The target is a bacterial DUF4440 domain-containing protein.

Target sequence: MKHTEGAEQAILAAAEQLVTAFSHHDREAYFAAFSADATFIFHNLDRRLTNRAEYEAEWALWETRDGFRVHACRSSDRNLQIAGGVGIFTHSVETQAEFGGEVSTSRERETIVFEKATDGRWLAIHEHLSRAE

Starting minibinder: NKYPPKEERKAFEDLKERVKRMIKFFGKKLAYEAVQAMKERAKRGEYTRFSPEVQQEMAEFFEKVLEALQ

Predicted starting complex, target first:
């Protein structure tokens, strides 16, 4: 009970920092929010990414090859479920991004799973992004 | 600042692949609007790094993509 209340505040803060970093296209701060062993499922890739370094590589390719930039990101409909030392954070996102020379605003639903790292920080260990259009 | 002739065809192939990745990134609905705009730009000759002939081929490619996205 007491741990859940403190954990809730810490996880929500971690989620807010992650979204803020993403919204500013702050690559360093954004990737610092993830565990090195985090896994990712994105609707624009046909495979699961199996660690943070793989996502960093995709992001770098998107930047250099496809002109990827995040111009804005708004989080809403936020929910947190805490179970077994893990926080399951879900929200809706409205993301204005540039990709392939085009700028569009996407609507997506996202699950981010947080776990407390050995240094006491809550880090994302999994992200699943789906279209909500 | 036009592509050299030997590089122009590769640049067109790269553009086709970039369009495919853009479609995966934004999804069919948003991509349809973007590709419509790309087709019109090619028809107006606004892809000035490409020759007029390749820009016509680009417009034809975009039209095929639009048909596939419907």
């Amino acid at each position: 009970m007491k741990h859940t209340e403190g954990a809730e505040q810490a996880i929500l803060a971690a989620a807010e920092q992650l979204v803020t970093a993403f919204s500013h296209h702050d690559r360093e701060a954004y990737f610092a929010a993830f565990s090195a062993d985090a896994t990712f499922i994105f609707h624009n890739l046909d495979r699961r990414l199996t660690n943070r370094a793989e996502y960093e590589a995709e992001w770098a390719l998107w930047e250099t090859r496809d002109g990827f930039r995040v111009h804005a990101c708004r989080s809403s409909d936020r929910n947190l479920q805490i179970a077994g030392g893990v926080g399951i954070f879900t929200h809706s996102v409205e993301t204005q991004a540039e990709f392939g020379g085009e700028v569009s605003t996407s609507r997506e639903r996202e699950t981010i799973v947080f776990e407390k790292a050995t240094d006491g920080r809550w880090l994302a260990i999994h992200e699943h992004l789906s279209r909500a259009e | 600042n036009k592509y050299p002739p030997k590089e122009e065809r590769k640049a067109f192939e790269d553009l086709k692949e970039r369009v495919k990745r853009m479609i995966k990134f934004f999804g069919k609905k948003l991509a349809y609007e973007a590709v419509q705009a790309m087709k019109e730009r090619a028809k107006r000759g606004e892809y000035t790094r490409f020759s007029p002939e390749v820009q016509q081929e680009m417009a034809e490619f975009f039209e095929k993509v639009l048909e596939a996205l419907q």

All structures and binding effects here are computed, not measured, and may be mistaken.

Problem: Is A37R predicted to do anything to the starting design's binding?

Solution: Yes, it strengthens modelled binding. On binder helix 2, A37 has no steady target contact, whereas the longer, positive arginine forms a salt bridge with the target's E102, which probably explains the gain. This variant becomes the current lead.

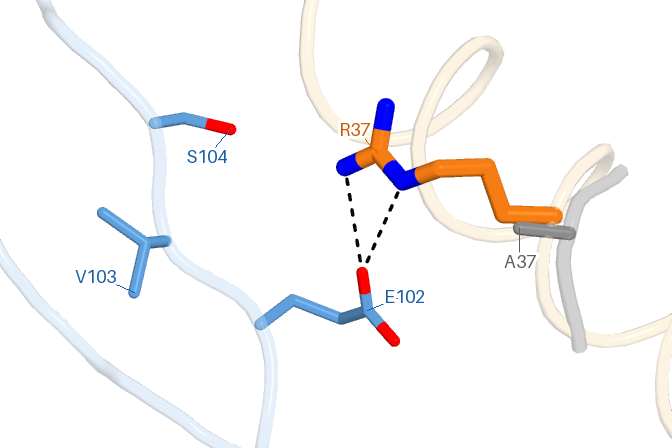
A37R is shown with the old side chain gray, the new one orange, and target residues E102, V103 and S104 blue. Only one of the repeated predictions is pictured each time, with dashes for its possible hydrogen bonds; the text counts only contacts that most of the models share.

Problem: How would you characterise the outcome of R21Y?

Solution: Predicted binding is impaired, so the current lead stays. On binder helix 1, R21 lies against the target's R65, D66 and F99 and pairs with D66's charge. Tyrosine keeps only the R65 contact, suggesting that a rigid ring fits less well than a flexible chain.

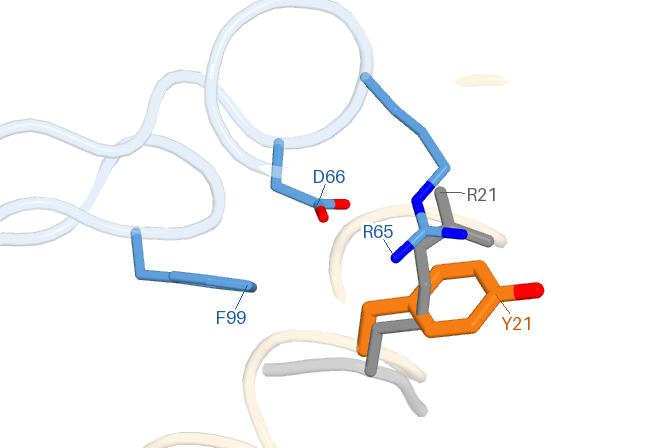
R21Y is shown beside target residues R65, D66 and F99.

Problem: Is the L30F variant expected to bind more tightly or more loosely than the current lead?

Solution: Neither, and it is not kept. On binder helix 2, leucine rests on the target's S104 and S106. Phenylalanine instead meets T105 and R107 and makes a backbone hydrogen bond to S104, apparently an even trade.

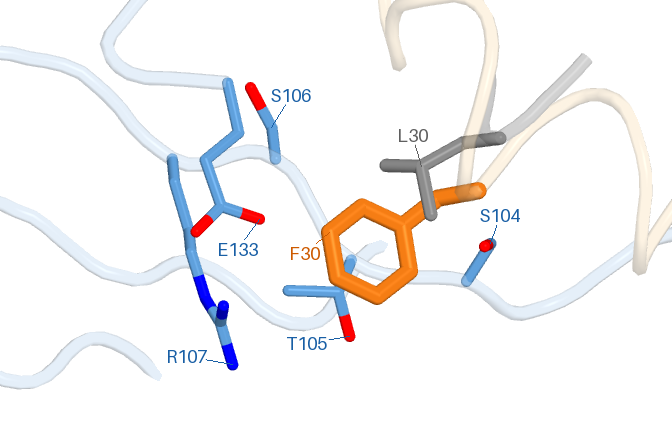
L30F is shown with target residues S104 to R107.

Problem: Does G27W affect binding at all?

Solution: Yes, it greatly weakens predicted binding and is dropped. The binder's loop glycine only grazes the target's R131. Tryptophan gains contacts with target residues T105, R107 and E133, but binder L30 leaves S104 and S106. The bulky ring may shift how the binder sits.

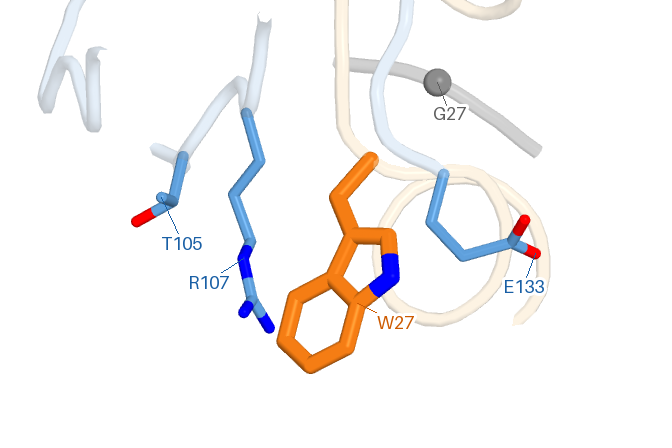
G27W is shown near target residues T105, R107 and E133, with the old binder laid onto the new pose.

Problem: What is the binding outcome of R21A+F26L?

Solution: Modelled binding is severely impaired, and neither change stays. On binder helix 1, alanine loses the salt bridge to the target's D66, leucine keeps S104, and both positions lose F99. Smaller side chains may cover that ring poorly, though their effects cannot be separated.

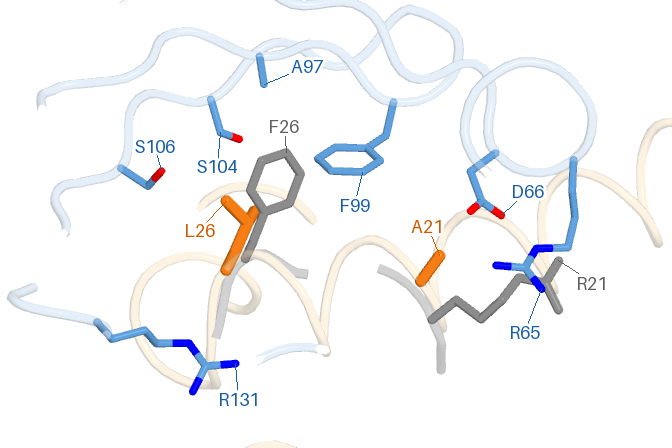
R21A+F26L is shown with target residues including D66, F99 and S104.

Problem: Does A34V make binding tighter or looser than the current lead's?

Solution: Looser, by prediction, so alanine stays. Both residues touch the target's E102 from binder helix 2, but with valine the binder's R37 loses its salt bridge to E102. The branched side chain may crowd that pairing.

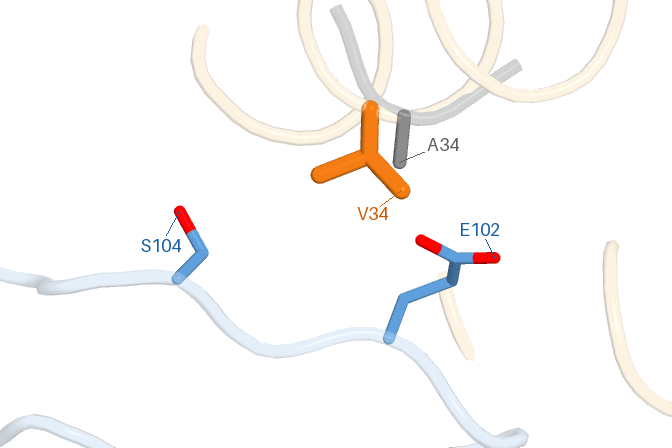
A34V is shown beside target residues E102 and S104.

Problem: Does R21M do anything to binding?

Solution: Not really; it is predicted to be neutral and is not kept. Methionine gives up the salt bridge but still touches the target's D66 and F99, adds N44, and removes a positive charge near R65. A long, flexible chain may matter more here than charge.

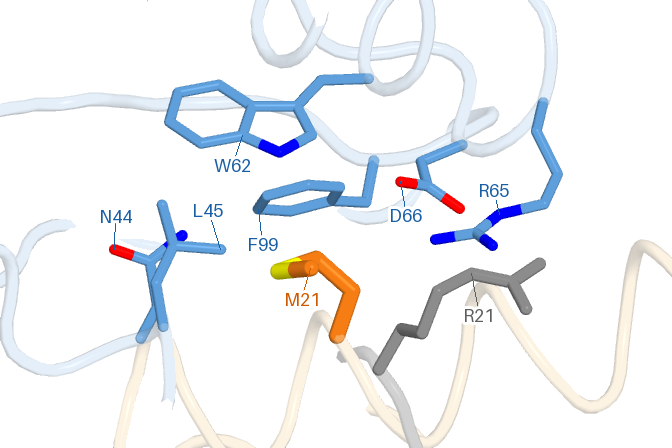
R21M is shown with target residues including N44, R65, D66 and F99.

Problem: How does binding fare with R18T+E40N?

Solution: Predicted binding improves, and both changes join A37R in the current lead. On binder helix 1, R18 touches the target's G100 and hydrogen-bonds to R65's backbone. The short, polar threonine instead sits against the target's D66 and hydrogen-bonds to it. Position 40, on binder helix 2, has no steady contact either way, but neither change is tested alone.

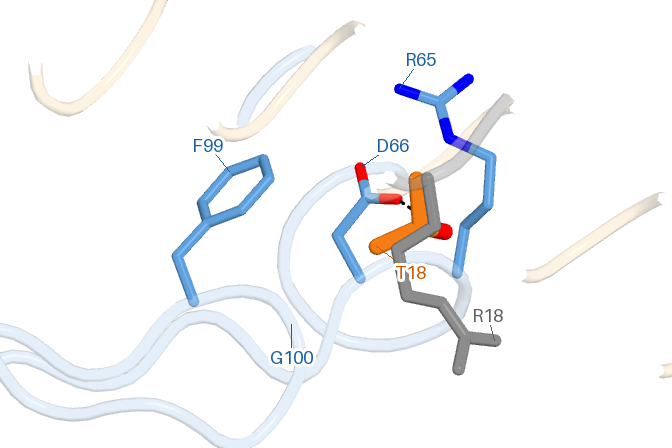
R18T is shown with target residues R65, D66, F99 and G100.

Problem: Does the F26I+A34G variant bind more tightly or more loosely than the current lead?

Solution: Far more loosely in the prediction, so it is discarded. Isoleucine leaves the target's F99 and lies along S104 to S106, while glycine scarcely reaches E102. Lost ring packing and a less stable binder helix 2 could both contribute.

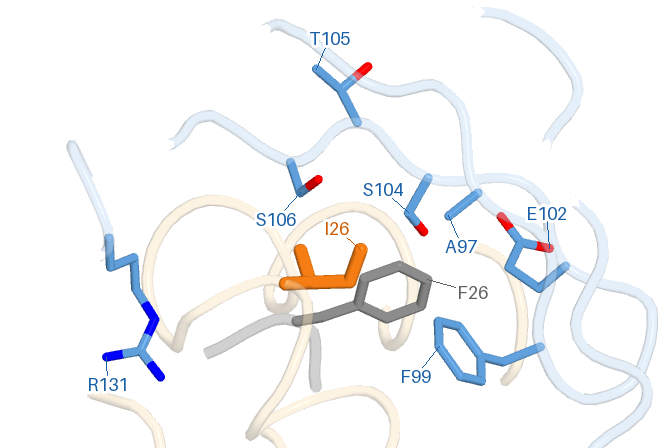
F26I is shown with target residues including F99 and S104 to S106.

Problem: Does K24P have any effect on binding?

Solution: Yes, predicted binding weakens sharply, so lysine stays. On binder helix 1, K24 touches the target's N44, and its backbone hydrogen-bonds to R131. The variant cannot be placed reliably on the target, perhaps because proline distorts this helical backbone.

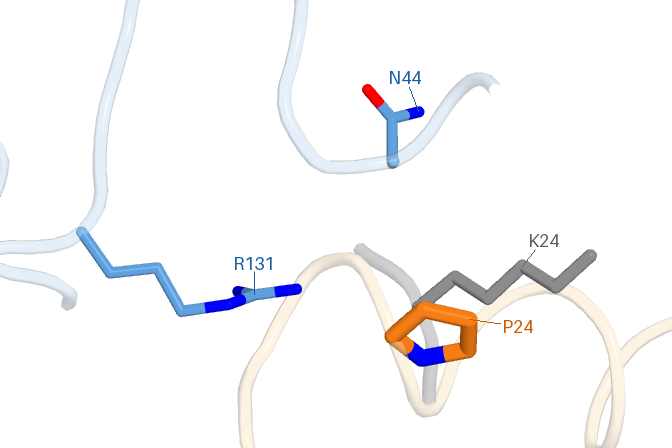
K24P is laid onto the earlier design's pose, beside target residues N44 and R131.

Problem: How would you describe binding after K24R+R37Y?

Solution: Greatly impaired in the model, and the pair is dropped. R24 preserves lysine's contacts. Y37 rests on the target's E102 but loses arginine's salt bridge to it and hydrogen bond to V103's backbone, a possible cause that this trial alone cannot establish.

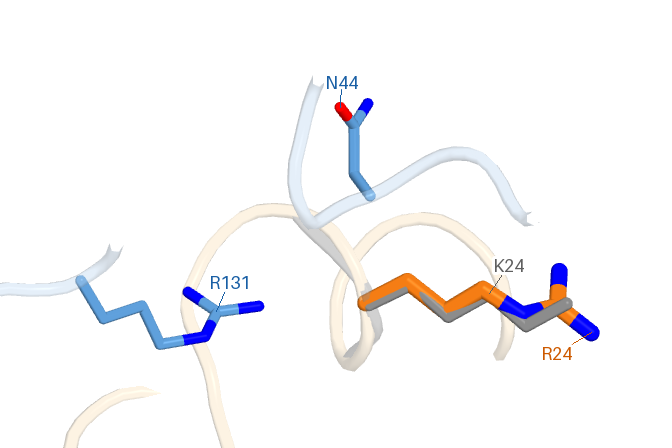
K24R is shown beside target residues N44 and R131.

Problem: Does T18I+F26W tighten or loosen binding?

Solution: Neither; it is expected to bind about as well as the current lead, which stays. Isoleucine loses the hydrogen bond to the target's D66, while tryptophan keeps F99 and S104 and adds E102 and V103. The changes may both be harmless, or may offset each other.

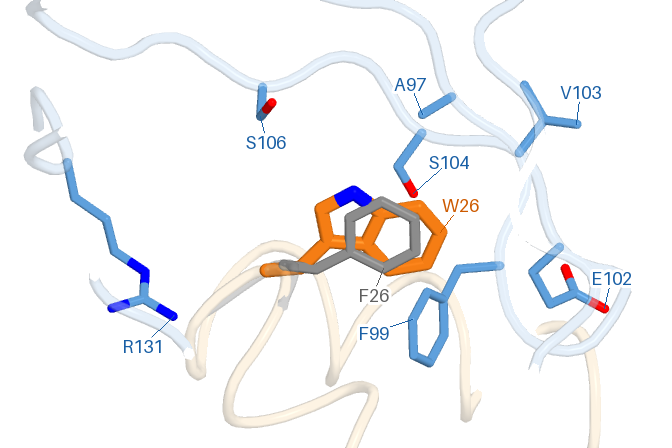
F26W is shown with target residues including F99 and E102 to S104.

Problem: Does K24R alone do anything to binding?

Solution: Not really; the computed effect is neutral, and lysine stays. Arginine, also long and positive, keeps the contacts with the target's N44 and R131. This points to R37Y as the damaging change in K24R+R37Y.

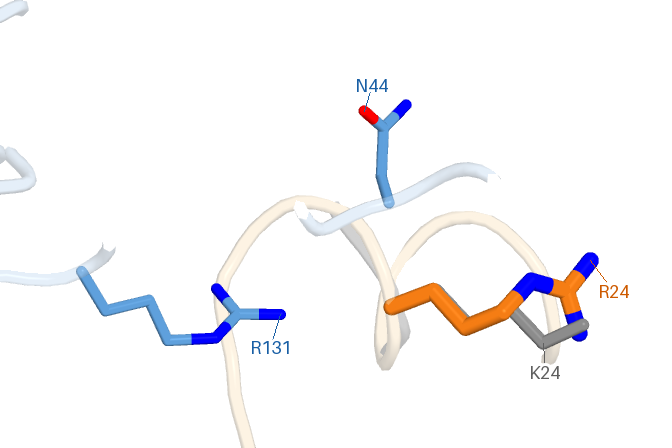
K24R is shown with target residues N44 and R131.

Problem: What outcome does F25L give?

Solution: Severely impaired predicted binding, so it is not kept. On binder helix 1, F25 nestles against the target's N44, F68 and F99. With leucine, no dependable pose emerges, suggesting that a smaller hydrophobic side chain cannot replace the ring among these aromatic neighbours.

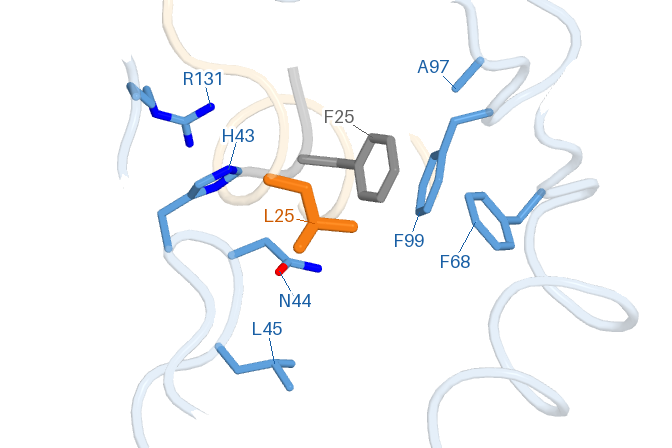
F25L is laid onto the earlier design's pose, near target residues including N44, F68 and F99.

Problem: Is binding tighter or looser with K24D+F25E?

Solution: Much looser, as modelled, and the current lead stands. The variant's placement is too uncertain to read contacts from. It removes the ring that meets the target's F68 and F99, and burying a negative charge there is probably costly, though the aspartate's share is unknown.

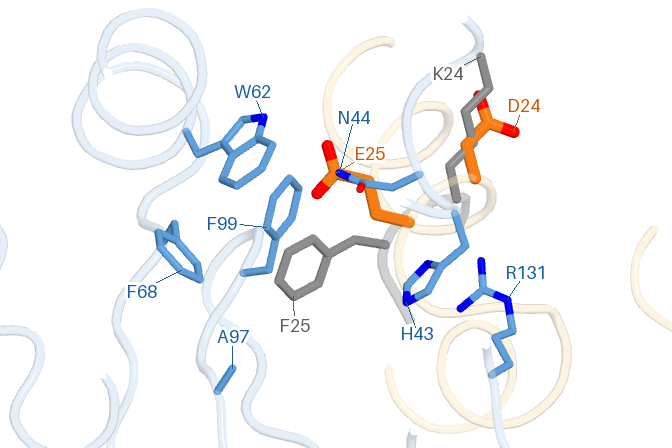
K24D+F25E is laid onto the earlier design's pose, near target residues including N44, F68, F99 and R131.

Problem: Does F26L+R37E alter binding at all?

Solution: Yes, it greatly weakens predicted binding and is set aside. No trustworthy pose results. Leucine removes a ring that meets the target's F99, and glutamate would plausibly repel E102, which arginine attracts. Either change or both could be responsible.

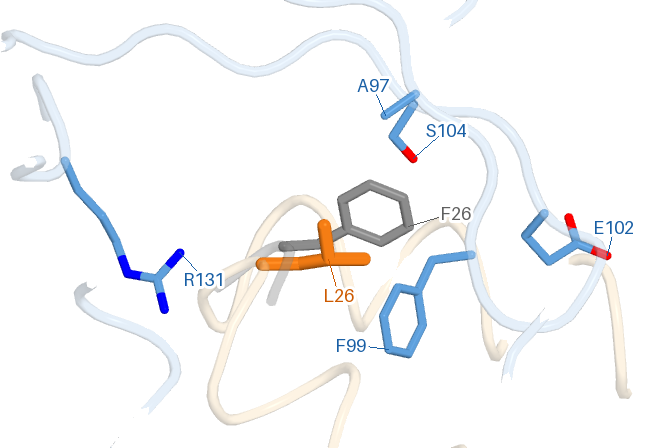
F26L is laid onto the earlier design's pose, near target residues including F99, E102 and S104.

Problem: How would you characterise binding with M22R?

Solution: It is predicted to be impaired, so methionine stays. From binder helix 1, both side chains touch the target's F99 and E102, and arginine adds hydrogen bonds to their backbones and to S104. However, binder L30 loses S104, and partly burying a charge may cost more than the new bonds repay.

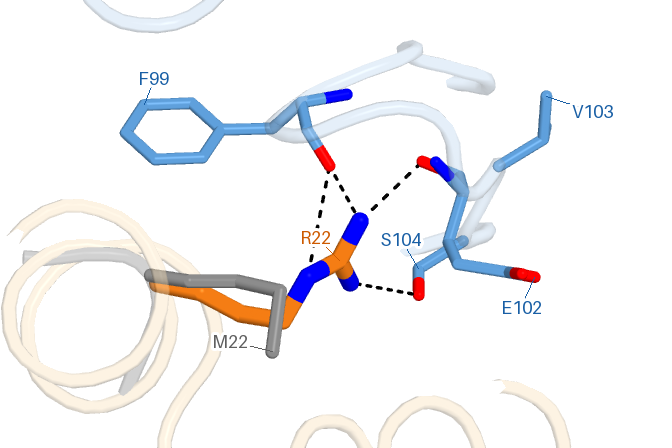
M22R is shown with target residues F99 and E102 to S104.

Problem: Does the A31G variant bind more tightly or more loosely than the current lead?

Solution: Neither; predicted binding is about the same, and alanine stays. This position on binder helix 2 has no steady target contact with either residue, which probably explains its tolerance.

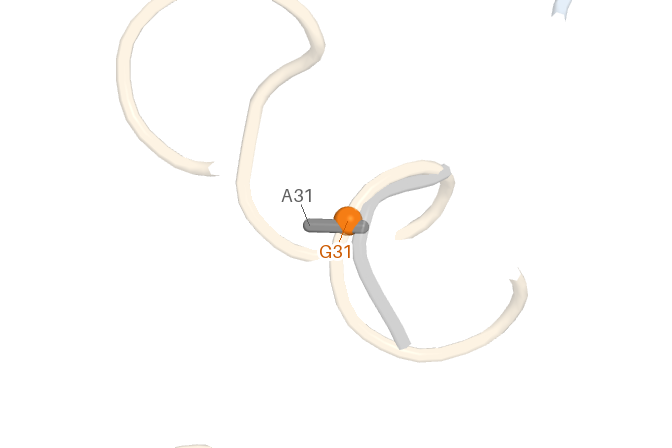
A31G is shown with no target residue close enough to draw.

The best design overall carries R18T+A37R+E40N and is predicted to bind far better than the start: NKYPPKEERKAFEDLKETVKRMIKFFGKKLAYEAVQRMKNRAKRGEYTRFSPEVQQEMAEFFEKVLEALQ

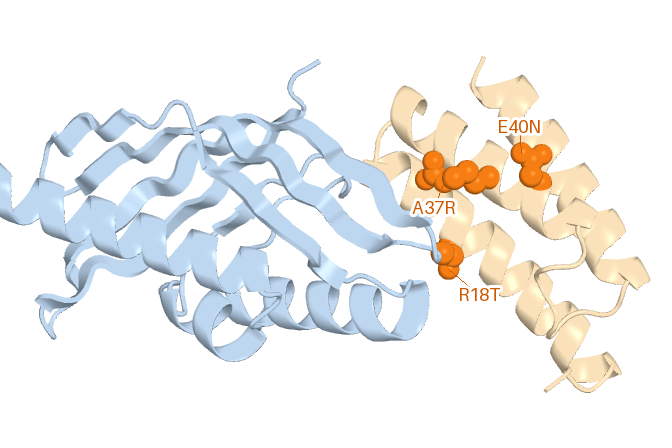
The final complex is shown with the target pale blue, the binder pale orange, and side chains that differ from the start as orange spheres.

The predictions favor a binder that covers the target's F99 with hydrophobic side chains: methionine at 22, phenylalanine at 25, which also meets the target's F68, and an aromatic ring at 26. Around the target's E102, they favor arginine at 37, alongside binder M38 and R41, with a small alanine at 34 leaving room.

Near the target's D66, they favor flexible arginine or methionine at binder position 21. Threonine at 18 adds a hydrogen bond there, though its gain is seen only together with E40N. Binder position 24 accepts lysine or arginine, and 30 accepts leucine or phenylalanine.

Changes to avoid in the binder are tyrosine at 21, arginine at 22, proline at 24, loss of the ring at 25, tryptophan at 27 and valine at 34. Paired changes also argue against leucine or isoleucine at 26 and against giving up the positive charge at 37.